# Replacements in a helical minibinder against a DUF4288 protein

The starting design is a 66-residue, three-helix minibinder that lays helices 1 and 3 against a DUF4288 domain-containing protein from Bacillaceae.

Target sequence: MYDLFSAKLLFESIPSPKVRPDKIFEERIVLIKAKDQDEVKKIIEKSFPEETFGNGDYGQTTKKLVAILDIFELVDNLEEEPLHLSEVYCRYLSFDEEISPKEAIEKYSLDK

Starting design: MSKLRKILFAVSLFLEASEAKQQGGTNEEILDVFREAMEEYADDPELRKIAERSEAQMKKRLERNQ

Co-folded model of the target and the binder:
Amino acid sequence: MYDLFSAKLLFESIPSPKVRPDKIFEERIVLIKAKDQDEVKKIIEKSFPEETFGNGDYGQTTKKLVAILDIFELVDNLEEEPLHLSEVYCRYLSFDEEISPKEAIEKYSLDK
Amino acid sequence: MSKLRKILFAVSLFLEASEAKQQGGTNEEILDVFREAMEEYADDPELRKIAERSEAQMKKRLERNQ
Repeated sequence: MYDLFSAKLLFESIPSPKVRPDKIFEERIVLIKAKDQDEVKKIIEKSFPEETFGNGDYGQTTKKLVAILDIFELVDNLEEEPLHLSEVYCRYLSFDEEISPKEAIEKYSLDK
Repeated sequence: MSKLRKILFAVSLFLEASEAKQQGGTNEEILDVFREAMEEYADDPELRKIAERSEAQMKKRLERNQ
């Protein structure tokens, strides 16, 4: 039996070469079918490996999962819906000055 | 579509709770997000129940973090 969870994820995008001093953070909420919160964490870590995107002659951007900000249980049983790993929310977080992942986690996480 | 709407409703409450925290809200101000939803949707037993469950879960998390 599986339950439905929401997981809010924090991603960091790091350009190479750096054309700006700060990093760009992204919050995403995905839906996860799992038995418990420990399984949710394992699924997320497997499902979102670090990715690198090229921009031809203008460099690359590396996107990586830096934190699971919160996990909430939503509904009891939703086996009929293809909602596993569905993204239901996304927001970019841009800052004028450099902010560490730890600072972002503290501000945007409900679990920490 | 009714099940999806309930899912998105619950997600929206946790997002509003996160916004309250980001603006420096106290634990009570964070929990008020859910209590206001219970009042707004008092005539919808399913949505009210979701708001009640979401508040209970959030309250347990805020107590753990103290």

On helix 1, binder I7, L8, V11, F14 and L15 cover a hydrophobic strand surface that includes target I29, L31, F72, L74 and V88. Binder S18, E19, K21 and Q22 make polar contacts with target K8, R91 and the backbone near the target's C terminus. On helix 3, binder Q57, M58 and R61 gather around target F72.

All structures and changes in binding described here are predictions, and none has been measured. Each mutant is made from the working design, the best one so far, and compared with it. Residues belong to the binder unless marked as the target's.

## I30R/E36D

With I30R/E36D, predicted affinity for the target worsens. Neither helix 2 position has a lasting target contact beforehand. R30 gains a hydrogen bond to the backbone of target L110 while N65 loses its own, and D36 stays off the interface. The contacts do not clearly explain the decline.

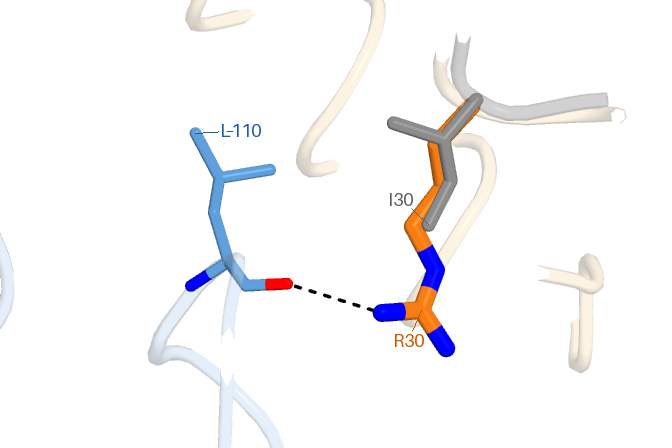
I30R beside target L110, with the old side chain in gray, the new one in orange and the target in blue. Each close-up shows one of several predicted models, with close polar atoms joined by dashes; the text follows the consensus of the predictions, so the two can differ.

## L15Y/K21E/Q57F

Against the working design, L15Y/K21E/Q57F is predicted to bind far more weakly. The mutant has no reliable pose, so only the old contacts offer clues. L15 rests on target I29 and Y89, while K21 and Q57 hydrogen-bond to target backbone. Glutamate and phenylalanine side chains cannot donate such bonds, which may contribute.

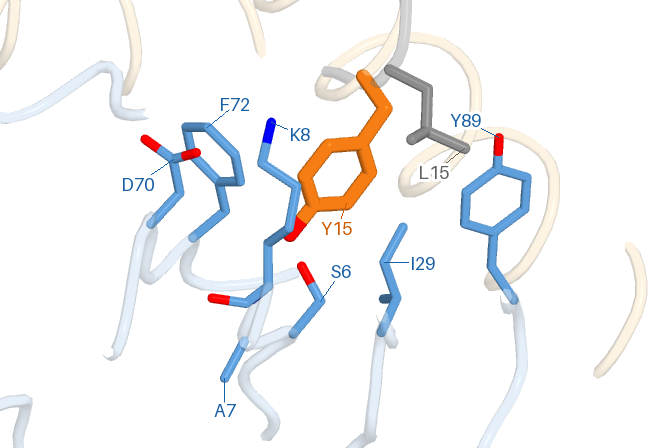
L15Y among target S6, A7, K8, I29, D70, F72 and Y89.

## K3E/L4I/L15K/R64Y

K3E/L4I/L15K/R64Y is predicted to disfavor complex formation by a wide margin. E3 gives up the lysine's packing against target L78 and its salt bridge to target E80. K15 still meets target Y89 but leaves target I29, and I4 and Y64 make no lasting contact. Charge on the hydrophobic face and a loosened start to helix 1 are both plausible costs.

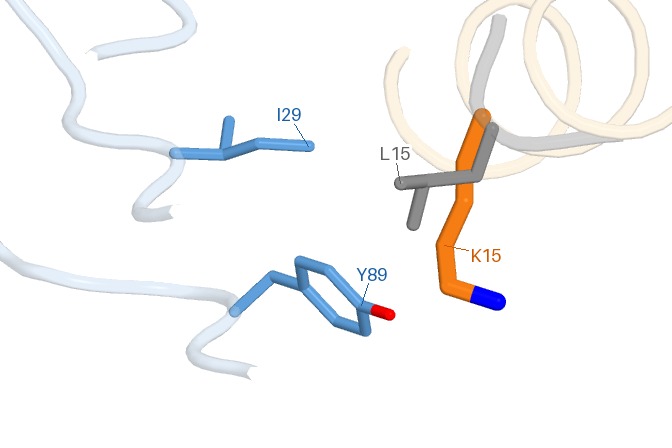
L15K with target I29 and Y89.

## L8V/A17S/K21R/R64E

The L8V/A17S/K21R/R64E mutant is expected to lose a great deal of affinity. The shorter V8 no longer reaches target V88. R21 bonds to the backbone of target L110, where lysine holds that of target E106 and S109. Positions 17 and 64 have little or no target contact either way, so the other two replacements are the likelier causes.

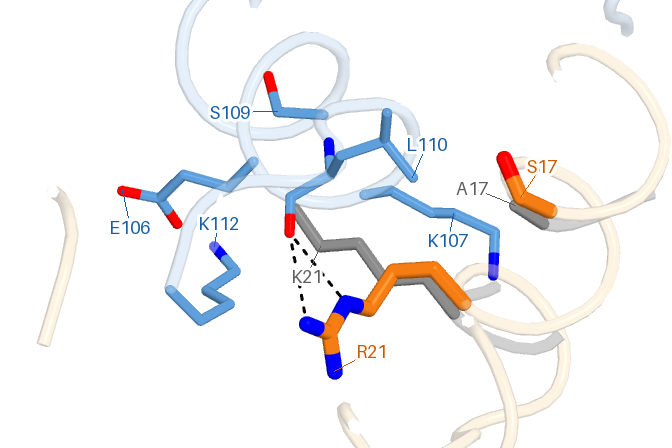
K21R and A17S near target E106, K107, S109, L110 and K112.

## V11Q/M58L

For V11Q/M58L, computed affinity drops. Q11 gains a hydrogen bond to target S6 and stays against target I29 but loses target V88, and nearby L8 and L15 also shed packing. L58 keeps methionine's partners, target F72 and L110. The new polar bond may not repay the disturbance to the hydrophobic face.

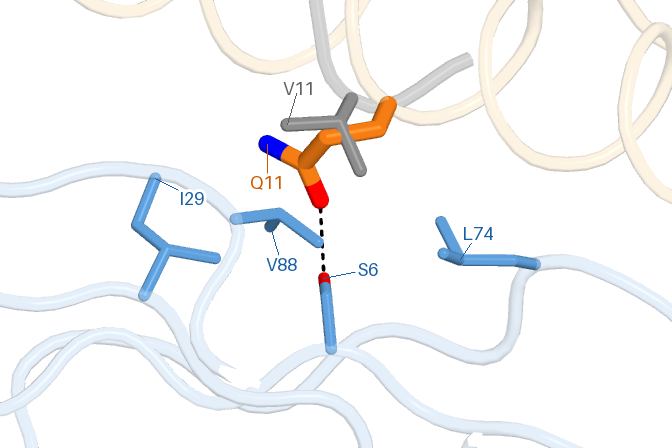
V11Q with target S6, I29, L74 and V88.

## L8M/F14D/Q22R

Modelled binding of L8M/F14D/Q22R is much weaker than the working design's, and its placement is uncertain. D14 puts a charge where phenylalanine covers target F72 and L74. R22 brings a positive charge to a site that hydrogen-bonds to target R91. Either could be costly, and the part played by L8M, beside target V88, cannot be separated.

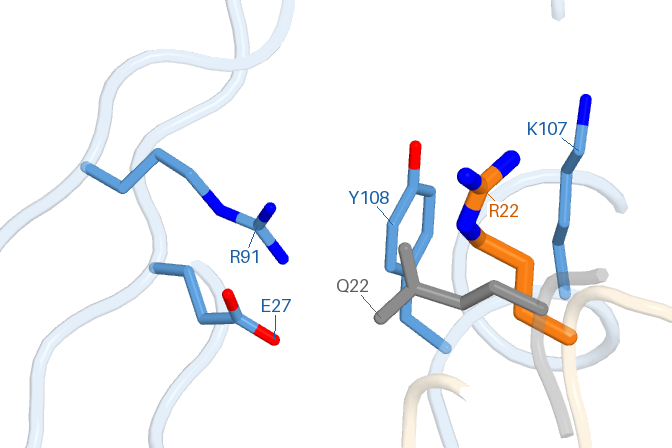
Q22R near target E27, R91, K107 and Y108.

## Q57A/N65V

Q57A/N65V is predicted to work strongly against complex formation, and no dependable pose emerges. In the working design, Q57 lies against target F72 and E73 and bonds to the latter's backbone, while N65 bonds to the backbone of target L110. Both amides go, which may leave helix 3 poorly anchored.

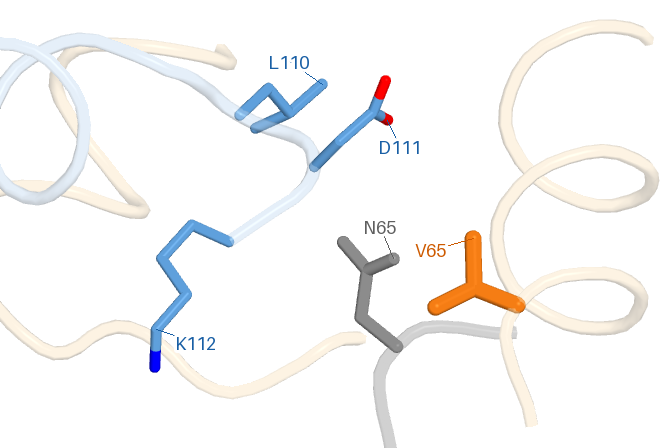
N65V beside target L110, D111 and K112.

## I7F/V11K/A17Y/Q57K

The I7F/V11K/A17Y/Q57K mutant is predicted to lose much of its affinity, and it cannot be placed with confidence. K11 would bring a charge against hydrophobic target I29 and V88. F7 and Y17 add bulk near target L31 and L110 respectively, and the Q57 amide is again removed. Any of these could contribute.

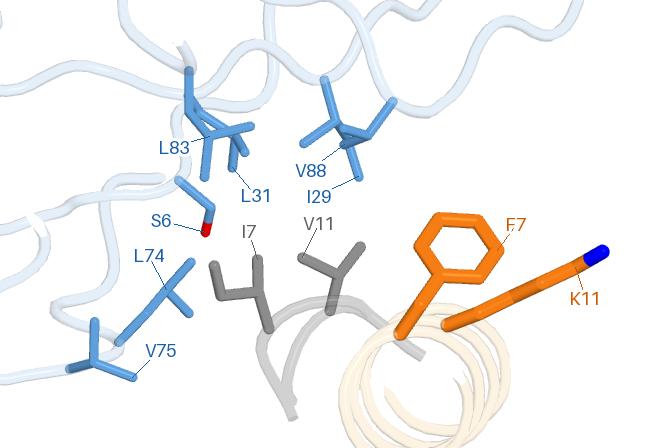
I7F and V11K laid onto the working design's pose, with target S6, I29, L31, L74, V75, L83 and V88.

## F14L/Q22E/E29Q/A56E

With F14L/Q22E/E29Q/A56E, predicted affinity falls. L14 keeps target F72 but loses target L74. E22 forms a salt bridge with target R91, though it also sits near the like charge of target E27. Q29 and E56 stay off the interface, while L8, V11 and S18 lose some packing. No single cause stands out.

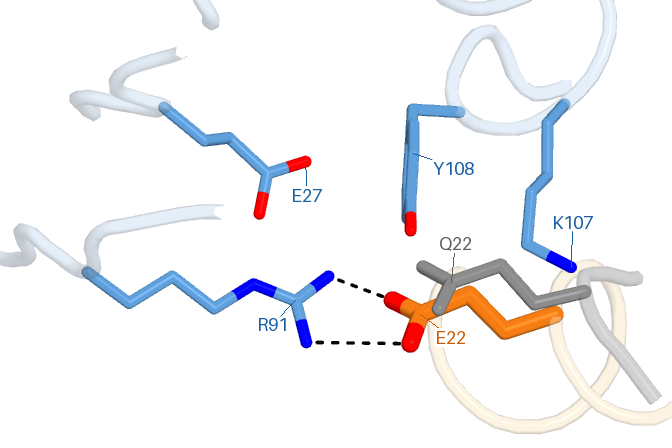
Q22E with target E27, R91, K107 and Y108.

## E19R/Q57Y

Compared with the working design, E19R/Q57Y is computed to be a far weaker binder, with no trustworthy pose. E19 pairs with target R91, so reversing its charge probably turns attraction into repulsion. Y57 puts a large ring in place of the amide that holds the backbone of target E73.

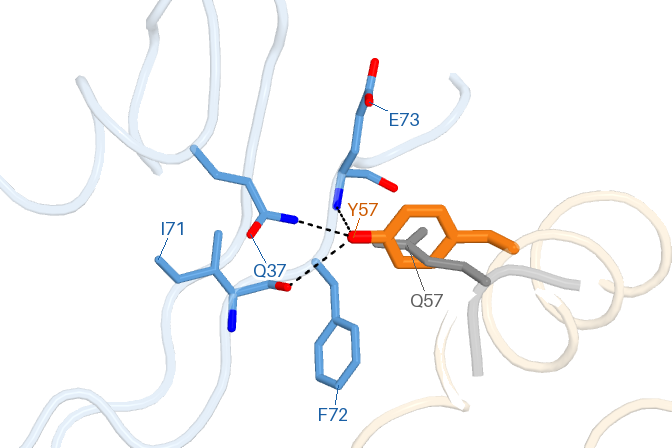
Q57Y near target Q37, I71, F72 and E73.

## F14H/L15E/Q22N/R61K

F14H/L15E/Q22N/R61K is expected to make complex formation much less favorable. H14 loses target L74, and the shorter N22 loses target R91 and K107, while K61 preserves arginine's contacts. E15 gains a salt bridge to target K8 but leaves target Y89. Burying polar groups at both 14 and 15 may cost more than that bridge returns.

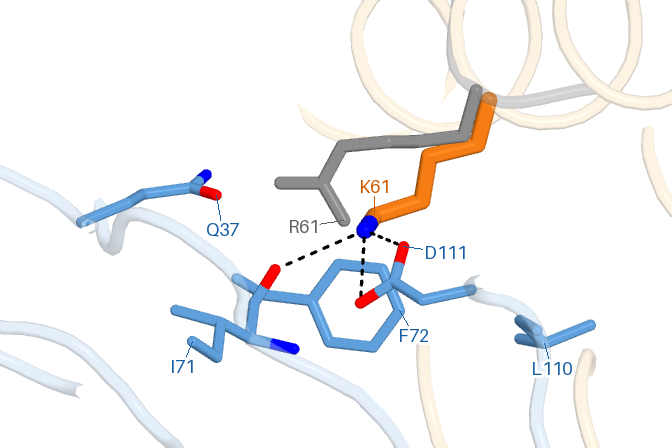
R61K with target Q37, I71, F72, L110 and D111.

## F14M/M58F

The F14M/M58F mutant is expected to lose affinity sharply. Both positions keep their partners, including target F72, and F58 adds target D111. The losses lie along helix 1, where I7, L8 and V11 part from target L31, V88 and I29 respectively. A rigid ring at 58 might alter how the binder seats, but the contacts do not settle this.

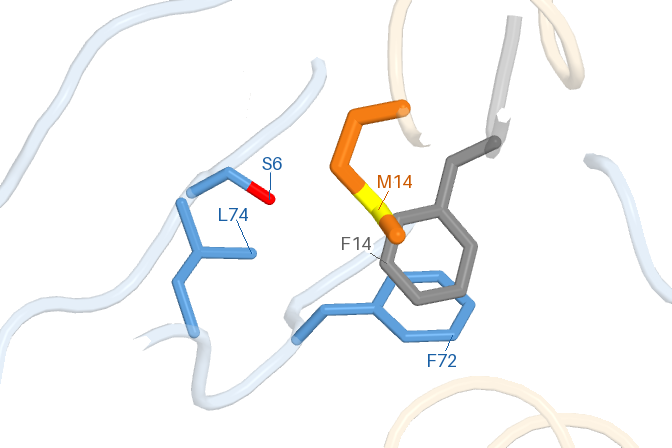
F14M beside target S6, F72 and L74.

## F14L/Q22E/R61K

For F14L/Q22E/R61K, predicted affinity is roughly maintained, and the replacements are not carried forward. L14 again touches target F72, and E22 pairs with target R91. K61 keeps the backbone bond to target I71 but lacks the salt bridge to target D111. F14L/Q22E thus appears tolerable, so the earlier decline with this pair may involve E29Q or A56E.

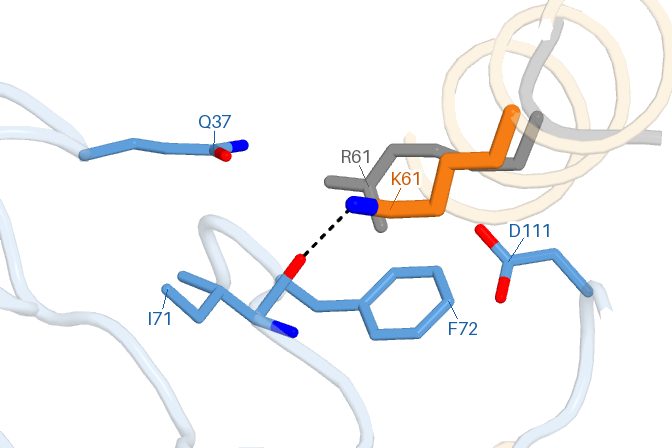
R61K near target Q37, I71, F72 and D111.

## L8V/A10L/Q22V/N65Y

Against the working design, L8V/A10L/Q22V/N65Y is predicted to bind far more weakly, and its pose is unresolved. Valine cannot supply Q22's hydrogen bond to target R91, and Y65 removes the amide that holds the backbone of target L110. V8 may fall short of target V88, while L10 may crowd target L74. These possible costs cannot be told apart.

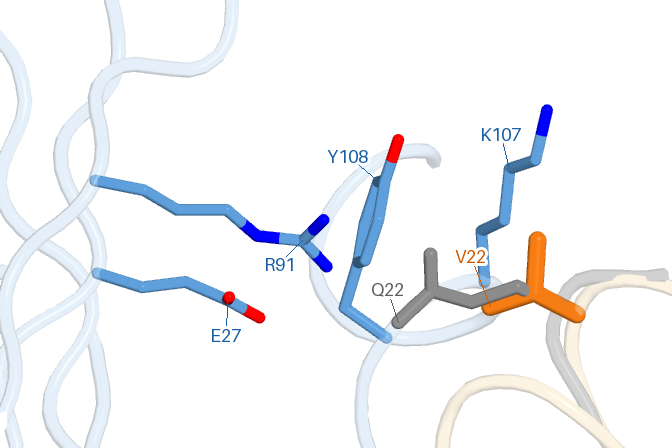
Q22V near target E27, R91, K107 and Y108.

## F14L/I30R/M58L

F14L/I30R/M58L is predicted to favor complex formation, and it becomes the new working design. R30 reaches from helix 2 to the backbone of target L110 and K112. L58 adds target D111 to its packing, and L14 stays on target F72 while A10 picks up target L74. L8, V11 and S18 lose some packing.

A firmer hold on the target's C-terminal loop may explain the gain. Each of these replacements has also appeared in a mutant predicted to be weaker, so their value seems to depend on what accompanies them.

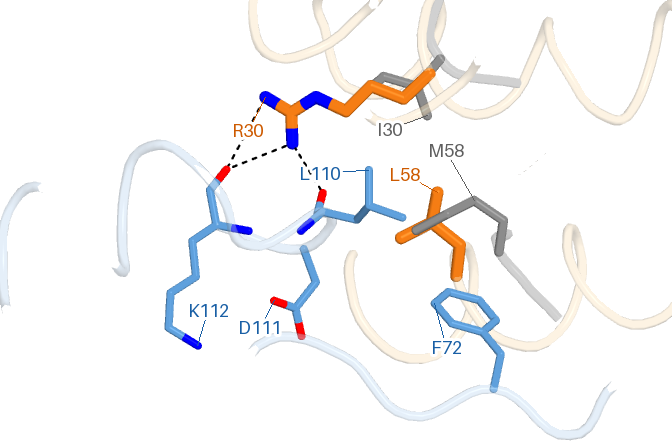
M58L and I30R with target F72, L110, D111 and K112.

## I7Y/Q57W

The I7Y/Q57W mutant is expected to lose much of the working design's affinity, and it has no reliable placement. Y7 puts a ring where isoleucine meets target L4 and L31. W57 replaces the glutamine that lies against target F72 and bonds to the backbone of target E73. Added bulk or the loss of that bond could be responsible.

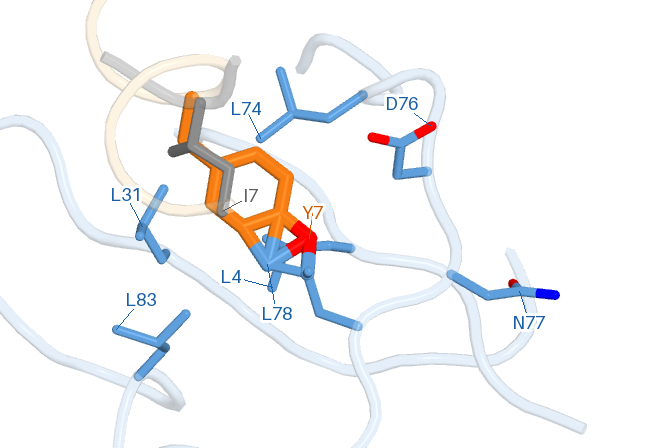
I7Y among target L4, L31, L74, D76, N77, L78 and L83.

## I7Y/S18Q/Q22E/S54A

With I7Y/S18Q/Q22E/S54A, predicted affinity improves, and all four replacements join the working design. Q18 keeps serine's hydrogen bond to target K8, and its longer side chain also bonds to the backbone of target K107 and rests on target Y108 and L110. E22 turns a hydrogen bond with target R91 into a salt bridge. Y7 trades target L31 for V75, while A54, like serine, only grazes target F72. L8 and V11 recover their packing.

The fuller polar network is a plausible source of the gain, though no replacement is isolated. Since tyrosine is tolerated at 7 here, Q57W is the likelier cause of the preceding loss.

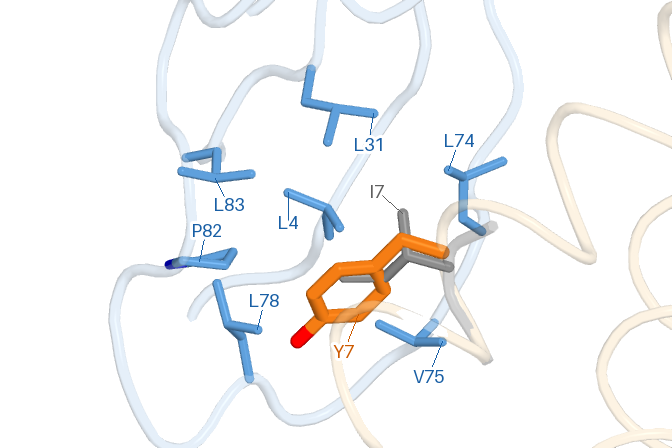
I7Y with target L4, L31, L74, V75, L78, P82 and L83.

## K3V/Y7A

Compared with the working design, K3V/Y7A is computed to bind more strongly, and both replacements are kept. V3 exchanges a salt bridge with target E79 for packing against target L78, E81 and L83. A7 leaves target L4 and V75 and meets target L31. Binder L4 now rests on target L83, and K49 pairs with target D76, while I50 and R53 each lose an interaction. The smaller side chains may together let the start of helix 1 settle against the target's loop.

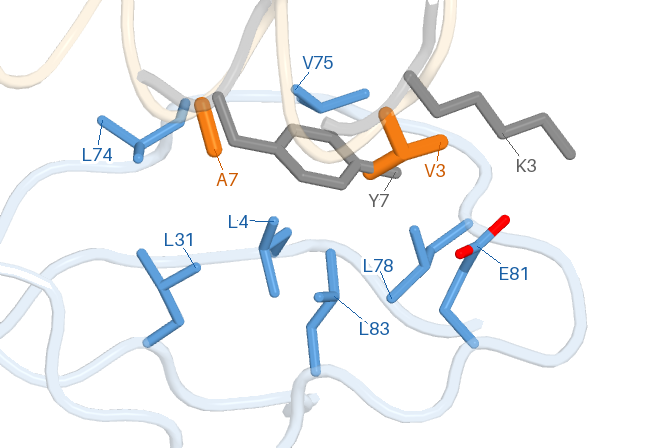
Y7A and K3V with target L4, L31, L74, V75, L78, E81 and L83.

## K3V/I7A/F14L/S18Q/Q22E/I30R/S54A/M58L

The best design overall carries these eight replacements and is predicted to bind far better than the starting design, with a confidently modelled interface.

Final design: MSVLRKALFAVSLLLEAQEAKEQGGTNEERLDVFREAMEEYADDPELRKIAERAEAQLKKRLERNQ

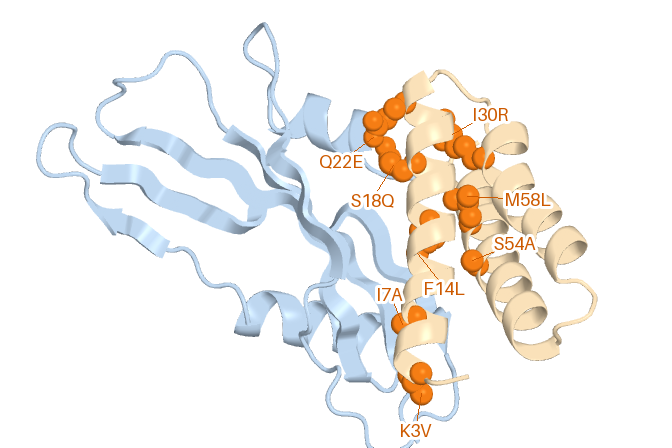
The final complex, with the target in pale blue, the binder in pale orange and the side chains that differ from the start as orange spheres.

## What this target wants from a binder

The predictions favor a nonpolar face of small and medium side chains on helix 1. V3, L4 and A7 fit around target L31, L78 and L83, while L8, V11, L14 and L15 cover target I29, F72, V88 and Y89. Every mutant with a charged or polar replacement at 11, 14 or 15 is predicted to be weaker, even when it gains a polar contact.

Toward the target's C terminus, the predictions favor long polar side chains. Q18, K21 and R30 hydrogen-bond to the backbone between target E106 and K112, and E22 pairs with target R91. Positive charge at 19 or 22, close to that arginine, appears best avoided.

On helix 3, the favored arrangement is glutamine at 57 holding the backbone of target E73, leucine at 58 against target F72 and L110, a basic residue at 61 and an amide at 65. Every mutant that replaces Q57 or N65 is predicted to be far weaker, as is the one with a ring at 58. Because the replacements always come in groups, these preferences are inferred from combinations.